# Minibinder substitutions against a DinB-like domain-containing protein

Target sequence: MQDIPDLLESLRRSPKILSQFVLSIPEAKLDLRRGEGFWTVAEHYSHLADVQPMLTKRIERFMNEDNPEFVPFIPGEDKAESDTPLRMSIESALELFSCNRASQLQLLESADDIAWKKRATHPEYEEYSLYILTRHVLMHDHWHMYRMEELWLTRNTYLTRLE

Starting binder: SSSFFFILVFRLLFDLAYYFYENGLDDDDIDEIIDALADSAYRVDPFRNPEVARVFLRNVLQPMIDAFKEHGKKLTRKELDRRFHRI

Structure prediction before any mutation:
Amino acid sequence: MQDIPDLLESLRRSPKILSQFVLSIPEAKLDLRRGEGFWTVAEHYSHLADVQPMLTKRIERFMNEDNPEFVPFIPGEDKAESDTPLRMSIESALELFSCNRASQLQLLESADDIAWKKRATHPEYEEYSLYILTRHVLMHDHWHMYRMEELWLTRNTYLTRLE
Amino acid sequence: SSSFFFILVFRLLFDLAYYFYENGLDDDDIDEIIDALADSAYRVDPFRNPEVARVFLRNVLQPMIDAFKEHGKKLTRKELDRRFHRI
Repeated sequence: MQDIPDLLESLRRSPKILSQFVLSIPEAKLDLRRGEGFWTVAEHYSHLADVQPMLTKRIERFMNEDNPEFVPFIPGEDKAESDTPLRMSIESALELFSCNRASQLQLLESADDIAWKKRATHPEYEEYSLYILTRHVLMHDHWHMYRMEELWLTRNTYLTRLE
Repeated sequence: SSSFFFILVFRLLFDLAYYFYENGLDDDDIDEIIDALADSAYRVDPFRNPEVARVFLRNVLQPMIDAFKEHGKKLTRKELDRRFHRI
């Protein structure tokens, strides 16, 4: 956990990275669907923005509760969220993302050693903590940016070697 | 040039994670390679700070290595997507 200052700086950079990247994508490419079951570019950045209030609430719960219990957010499996296309304008998505990231960073920058080590219950982890969540948020930011870039730059489904 | 950045970064990191899994490299080996990559590969925007690049690499590379440790060569593209789309 000695990397927390660098982790927070990386999270602070994400809004500008996302903004510069998404605004560079031609408008005609934003809603192209490569195939059944694939997300569009717009669905990726809309999802990335849409999950931010939930992530802010998770961080708040880590600060305020002794052993919070979390349920995984799984895109497309929650009927309250999965049955309608979530398409945001670029401007709305970027604003929602940046505003929540700023709030998240204020909370995380105020966290002490006890808060960073605080455990929570999450069905997919034997040990779940504010630190693990925070690392996952950074990876999640860039995974969706990677998926967006893959969609508009290449005709391949994935660049992995997995079958 | 920015048009290949995320694809090249994640493809490189995925191939590197597979290499670490196949060769049983430990955390010290991972740290050494991450340091070398951060010091040399991230002169390009947006990662012009080696310390920021190092944190990013560890938060992407380590989960990929963990996925290979958990699933081995049975790790599928679908499982990798599920692992990184959910939060």

The target was a bacterial DinB-like domain-containing protein. The site centred on its helical stretch from Arg135 to Leu153, rich in histidines and aromatic residues, with Tyr158 to Leu162 on one side and Asp6 to Phe21 on another. The 87-residue binder met it through helices 1, 3 and 4, a connecting loop and both chain ends. All structures and binding effects here came from computation, not experiment.

## Phe14Met + Leu80Tyr

Binder Phe14 (helix 1) and Leu80 (helix 4) both rested against target Leu162, and Leu80 also met Trp143. According to the prediction, the mutant bound worse than the starting design, which remained the current lead. Its pose was too uncertain to assign contacts, so neither substitution could be singled out.

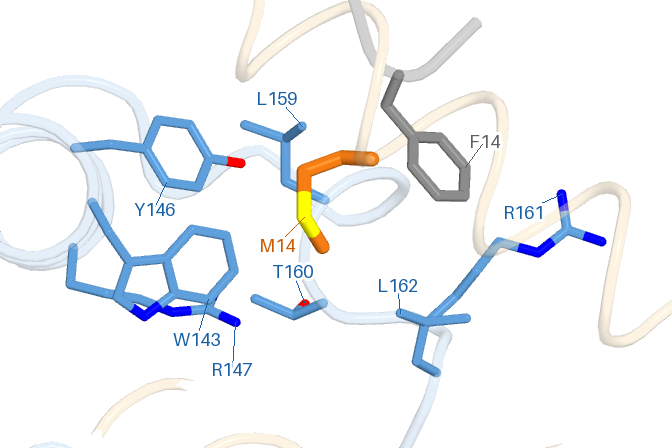
Phe14Met near target Leu159 and Leu162, with the old side chain gray, the new one orange and target residues blue. The close-ups each come from a single predicted structure, whose polar contacts are dashed; the discussion ignores those that don't recur across predictions.

## Phe6Tyr + His85Ser

Phe6, in binder helix 1, lay against target Phe21, Met145, Tyr146 and Glu149. His85, in helix 4, hydrogen-bonded to target Trp143 and touched His144. There was reason to expect stronger binding from this pair, and the mutant became the current lead.

Tyr6 kept most of the ring's contacts and added a hydrogen bond to target His142, while Ser85 bonded to His144 and, through its backbone, to His140. Both hydroxyls plausibly suited this histidine-rich surface, though their contributions were not separated.

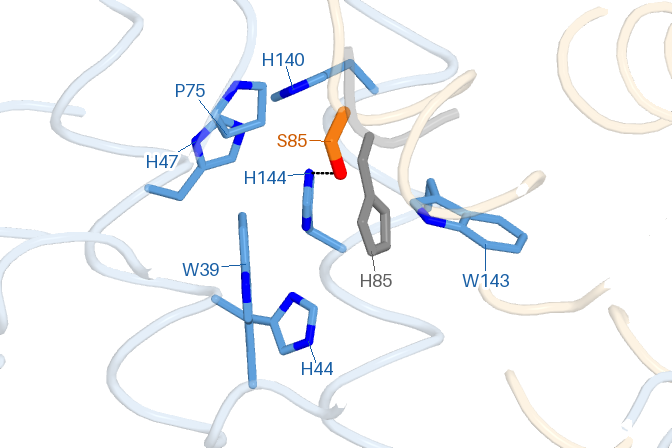
His85Ser beside target His140, Trp143 and His144.

## Phe10Leu + Arg86Glu

Phe10, in binder helix 1, sat against target Trp143 and Tyr146, and Arg86, in the tail, formed a salt bridge with target Glu124. The substitutions yielded a binder predicted to grip about as firmly as the current lead, and were not kept.

Leu10 touched target Met145 and Tyr146. Glu86 put like charges together at Glu124 but retained the Ile74 contact and backbone bond to His136. The salt bridge may have been worth little, unless Leu10 offset its loss.

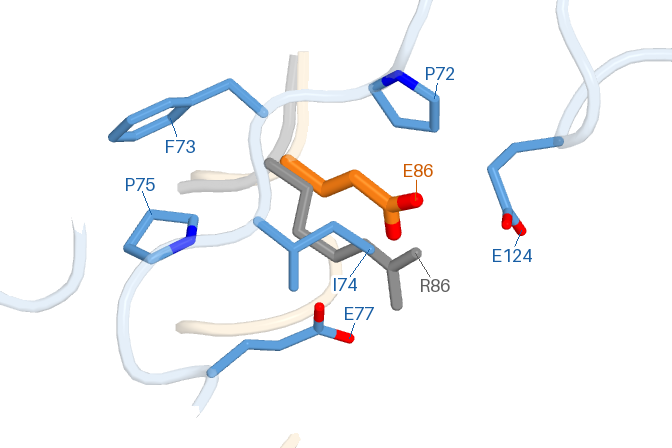
Arg86Glu near target Ile74 and Glu124.

## Pro46Ser

Pro46, in a binder loop, only grazed target Ile17. The prediction had the mutant binding much like the current lead, which stayed in place. Ser46 brushed target Arg13 instead, so one marginal contact had apparently replaced another.

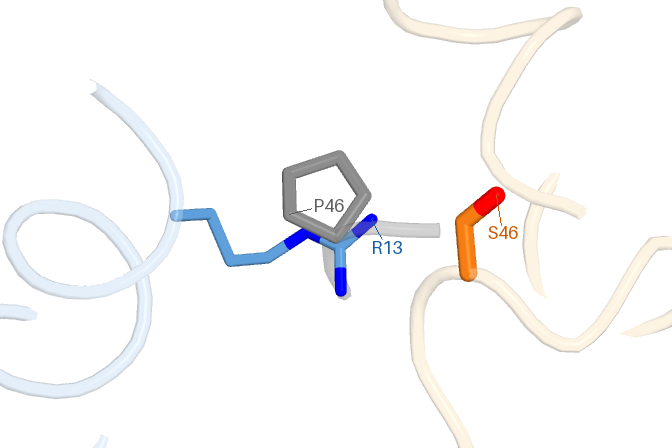
Pro46Ser near target Arg13, with the old binder overlaid on the new pose.

## Glu70Gln + Arg77Phe

Glu70, in binder helix 3, had no consistent contact with the target. Arg77, in helix 4, touched target Phe38, formed a salt bridge with Glu150 and hydrogen-bonded to Thr160, but lay close to the like-charged Arg147. The pair was expected to make binding much stronger, and the mutant became the current lead.

Gln70 remained out of contact. Phe77 settled among target Trp143, Arg147, Leu159, Thr160 and Leu162, with a bond between its backbone and that of Leu162. Filling this largely nonpolar patch and relieving charge repulsion was the likeliest explanation, although Arg77Phe was never tested alone.

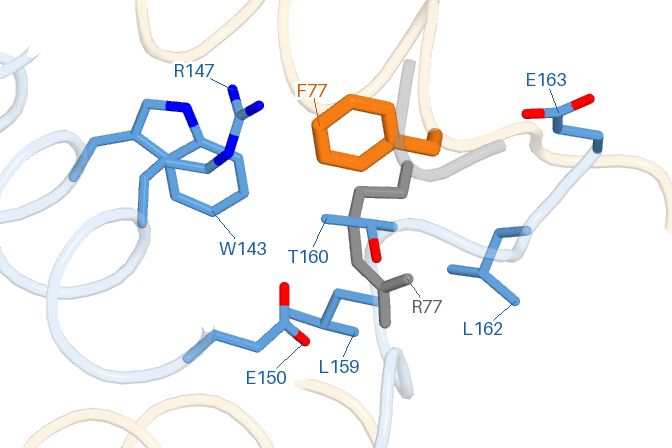
Arg77Phe among target Trp143, Arg147, Leu159 and Leu162.

## Phe5Lys + Phe10Ile

In binder helix 1, Phe5 skimmed target Glu149, and Phe10 now lay against His142, Trp143 and Tyr146. These substitutions gave a binder predicted to hold on far less firmly than the current lead, and were dropped.

Lys5 formed no salt bridge with Glu149. Ile10 lost His142, and binder Phe77 lost target Trp143. Since leucine had been tolerated at position 10 in an earlier pair, aromatic loss there was an incomplete explanation; isoleucine's branched shape or Lys5 may have been responsible.

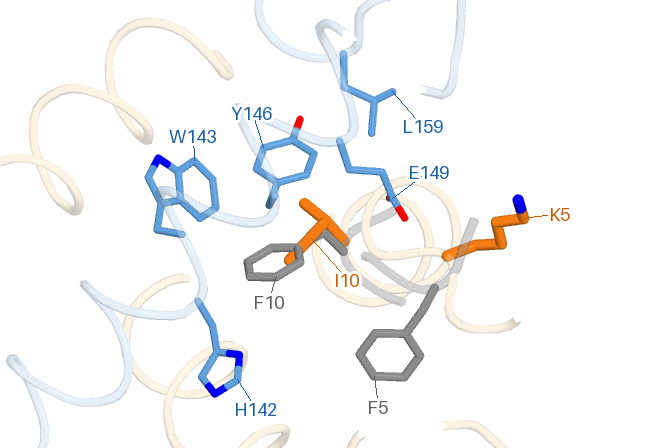
Phe5Lys + Phe10Ile near target His142, Trp143, Tyr146 and Glu149.

## Phe4Ile

Phe4, just before binder helix 1, leaned on target Leu153. According to the prediction, the mutant bound worse than the current lead, so Phe4 stayed. Ile4 made only glancing contact with Leu153 and Glu149, and binder Tyr6 lost target Phe21. The larger ring probably covered Leu153 better and helped seat the helix.

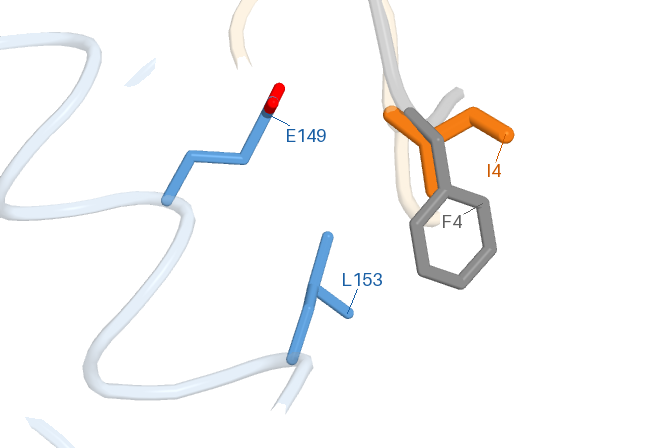
Phe4Ile beside target Glu149 and Leu153.

## Tyr6Ile + Ser85Arg

Binder Tyr6 hydrogen-bonded to target His142 and contacted Phe21, Met145, Tyr146 and Glu149. Ser85 by now only skirted target Pro75, His140, Trp143 and His144. There was reason to expect far weaker binding than with the current lead, and neither substitution was carried forward.

Ile6 lost the hydrogen bond and retained only faint contacts, suggesting that this pocket needed a ring. Arg85 reached target Trp39, Pro75, His144 and the Gly37 backbone, but these contacts did not rescue the mutant, and its bulk may have added to the cost.

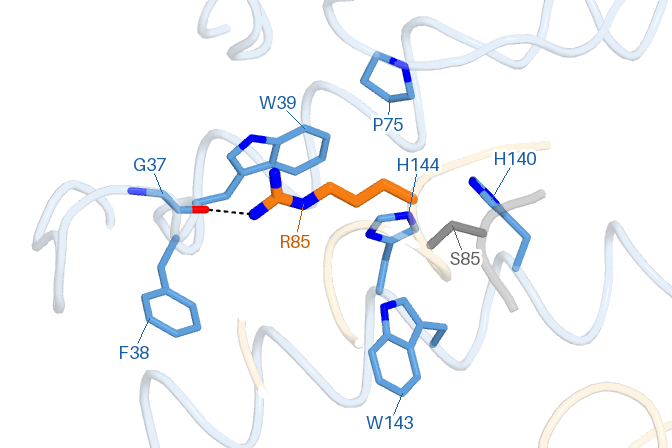
Ser85Arg near target Gly37, Trp39, Pro75 and His144.

## Ser3Glu + Phe84Ile

Ser3, near the binder's N-terminus, lightly touched target Glu149 and Leu153. Phe84, in helix 4, lay across target Met139 and Trp143. The pair yielded a much looser predicted grip than the current lead's and was discarded.

Glu3 grazed only Leu153, while Ile84 kept both neighbours and gained a backbone bond to target His136. These contacts did not explain so large a drop. Poorer shape fit at position 84, or added negative charge near Glu149, were possible causes.

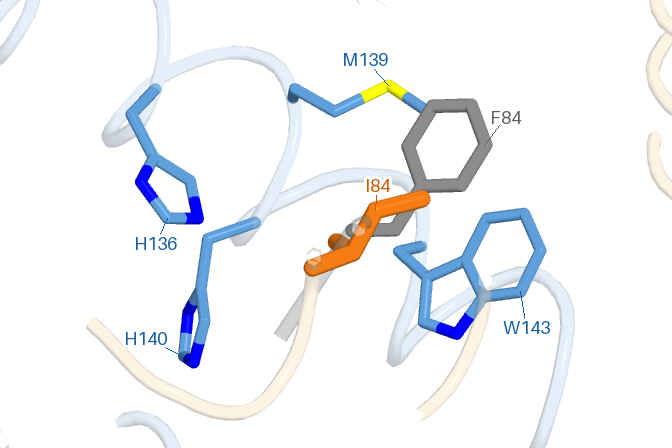
Phe84Ile beside target His136, Met139 and Trp143.

## Asn59Val

Asn59, in binder helix 3, touched and hydrogen-bonded to target Arg135. The prediction had this mutant binding better than the current lead, which it replaced. Val59 gave up the hydrogen bond but nestled against Arg135, Leu138 and Met139. With leucine and methionine lining the spot, a small hydrophobic side chain probably fitted better than an amide.

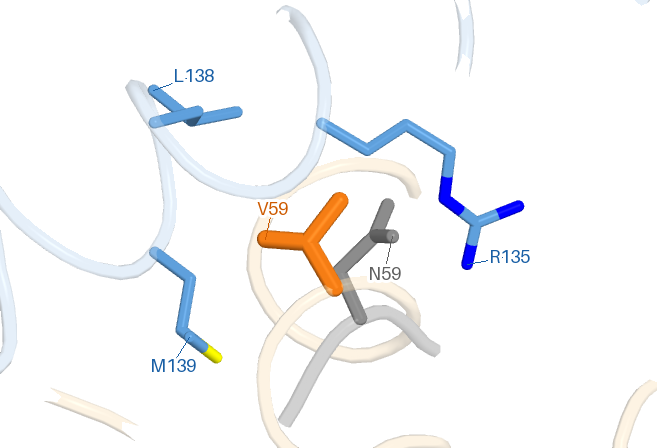
Asn59Val against target Arg135, Leu138 and Met139.

## Phe56Val + Phe84Met

Phe56, in binder helix 3, contacted target His142, and Phe84 covered Met139 and Trp143. The substitutions were expected to weaken binding sharply, and the current lead was retained.

Val56 had no lasting target contact, and Met84 kept only Trp143. The binder shifted its pose, with its Tyr6 losing target Met145 and Tyr146. One or both rings likely braced the interface. Both replacements of Phe84 had now fared poorly, though each came with another substitution.

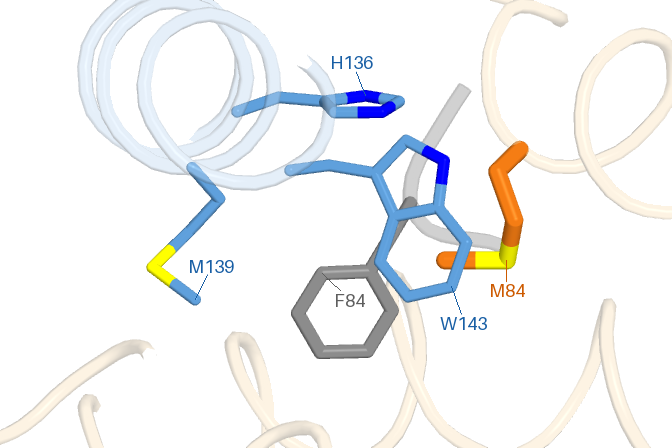
Phe84Met near target Met139 and Trp143.

## Lys78Tyr + Ile87Arg

Lys78, in binder helix 4, did not consistently reach the target. The terminal Ile87 sat against target Leu55, His136 and His140, with backbone bonds to Arg58, Phe73 and His122. The resulting binder was predicted to grip less firmly than the current lead and was set aside.

Tyr78 touched target Glu163. Arg87 kept most contacts and hydrogen-bonded to His136, but the His122 bond disappeared, as did binder Arg86's backbone bond to His136. A positive charge may have been unwelcome beside target Leu55 and Arg58, though Tyr78 could also have contributed.

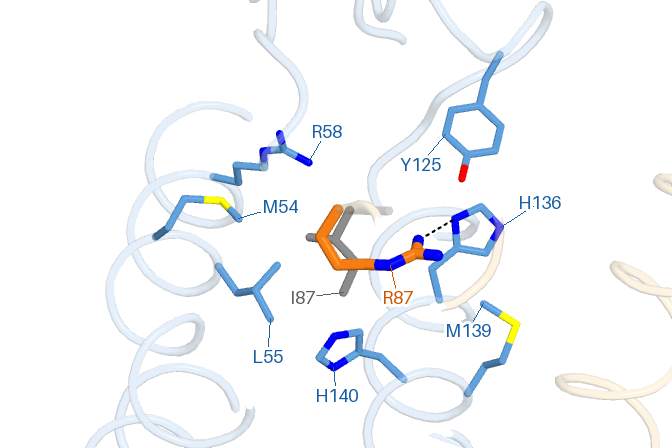
Ile87Arg among target Leu55, Arg58, His136 and His140.

## Arg11Tyr + Phe14Asn

In binder helix 1, Arg11 rested on target Tyr158, and Phe14 on Leu159 and Leu162. According to the prediction, the mutant bound far worse than the current lead, and it went no further.

Tyr11 contacted Tyr158 and Leu159, but Asn14 fell out of contact. A short polar side chain probably left the leucines poorly covered. The earlier decline with Phe14Met also fitted a preference for the ring, although neither mutant isolated position 14.

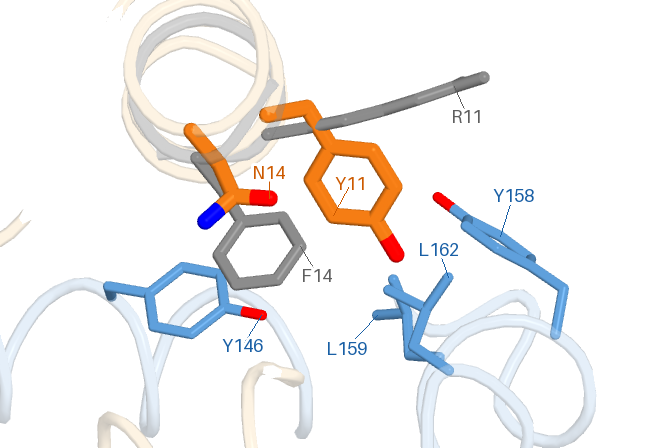
Arg11Tyr + Phe14Asn near target Tyr158, Leu159 and Leu162.

## Glu51Ser

Glu51, in binder helix 3, touched target Asp6. There was reason to expect essentially unchanged binding, so the current lead stood. Ser51 only brushed Asp6. Removing an acid beside another acid brought no evident benefit, perhaps because water screened the charges.

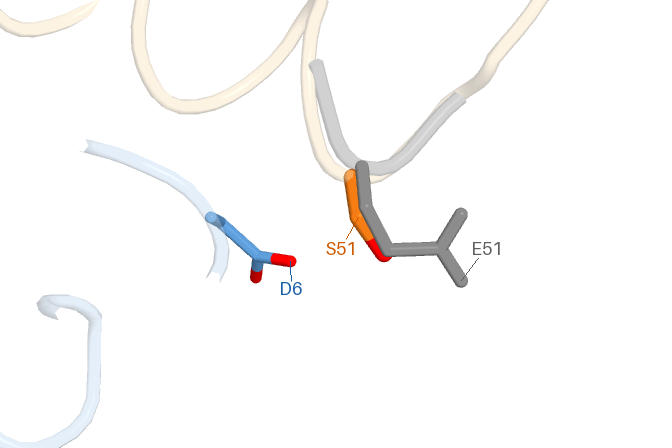
Glu51Ser beside target Asp6.

## Arg48Ala

Arg48, in the binder loop before helix 3, made only slight contact with target Arg13. The substitution yielded a far weaker predicted hold than the current lead's and was not adopted.

Ala48 grazed Arg13 too, so local contacts did not account for the result. Elsewhere, binder Arg11 lost target Tyr158, and binder Arg86 lost its packing against Glu124. Arg48 may have supported the binder's own structure.

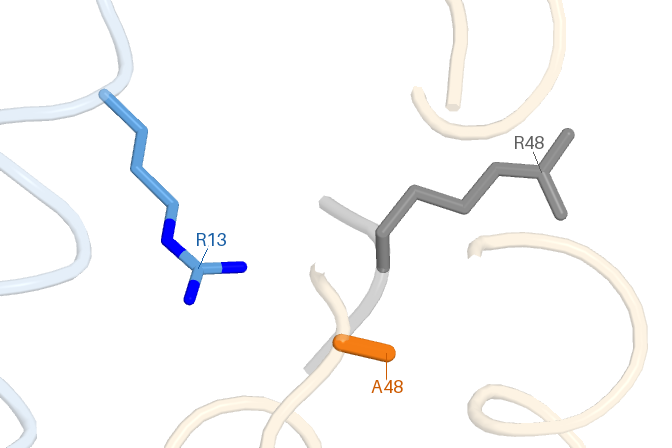
Arg48Ala near target Arg13.

## Pro46Val + Pro63Phe

Binder loop residue Pro46 touched target Ile17, and Pro63, in helix 3, touched target Met139. The mutant was predicted to bind about as well as the current lead, which was kept.

Val46 preserved the Ile17 contact, and Phe63 spread over target Arg135, His136 and Met139. However, binder Arg11 and Phe14 lost their contacts with target Tyr158, Leu159 and Leu162, so gains and losses may have cancelled.

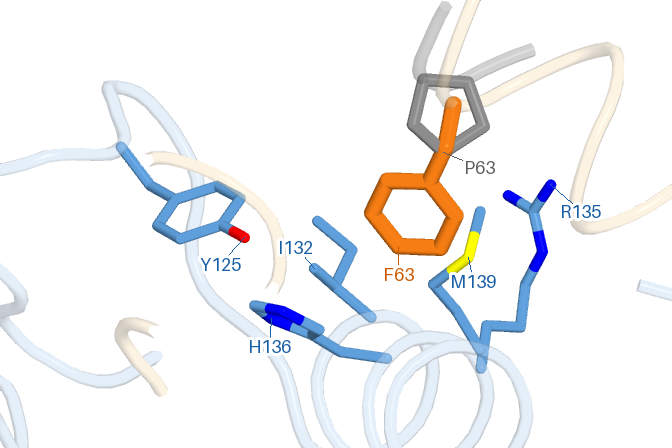
Pro63Phe against target Arg135, His136 and Met139.

## Final design

The best design overall carried Phe6Tyr + Asn59Val + Glu70Gln + Arg77Phe + His85Ser. It was predicted to bind far better than the starting design, with a confidently modelled interface.

Final binder: SSSFFYILVFRLLFDLAYYFYENGLDDDDIDEIIDALADSAYRVDPFRNPEVARVFLRVVLQPMIDAFKQHGKKLTFKELDRRFSRI

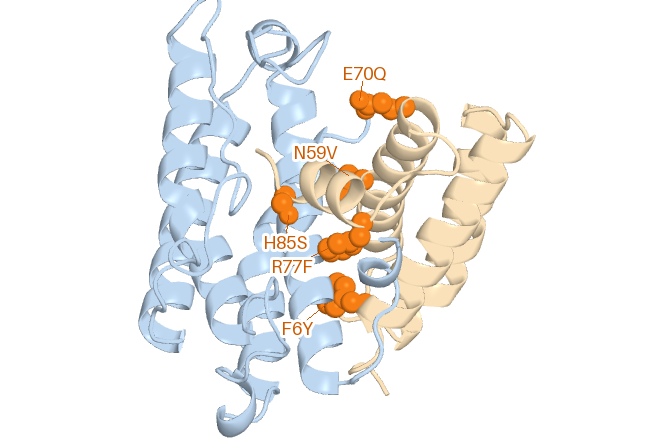
The whole final complex, with the target pale blue, the binder pale orange and side chains that differ from the start as orange spheres.

## What the target wants from a binder

The predictions favored hydrophobic coverage of the target's Arg135 to Leu153 stretch and nearby leucines. The clearest single-substitution evidence supported a small nonpolar residue at binder position 59, against target Leu138 and Met139, and phenylalanine at position 4, over Leu153. Paired substitutions pointed to phenylalanine at 77, between target Trp143, Arg147 and Leu162, and tyrosine at 6, bonding to His142, with serine at 85. They also supported keeping binder Phe14, Phe56, Phe84 and Ile87, and a nonpolar residue at 10.

The predictions generally disfavored shrinking the interface rings or, more tentatively, placing positive charge at binder positions 77 and 87, near target arginines. Binder Arg48 was worth preserving despite its slight contact, whereas positions 46 and 51 tolerated the changes tried, as did 63 and 86 within pairs. Extra hydrogen bonds or salt bridges were no guarantee of better predicted binding; well-fitted nonpolar surface appeared to matter more.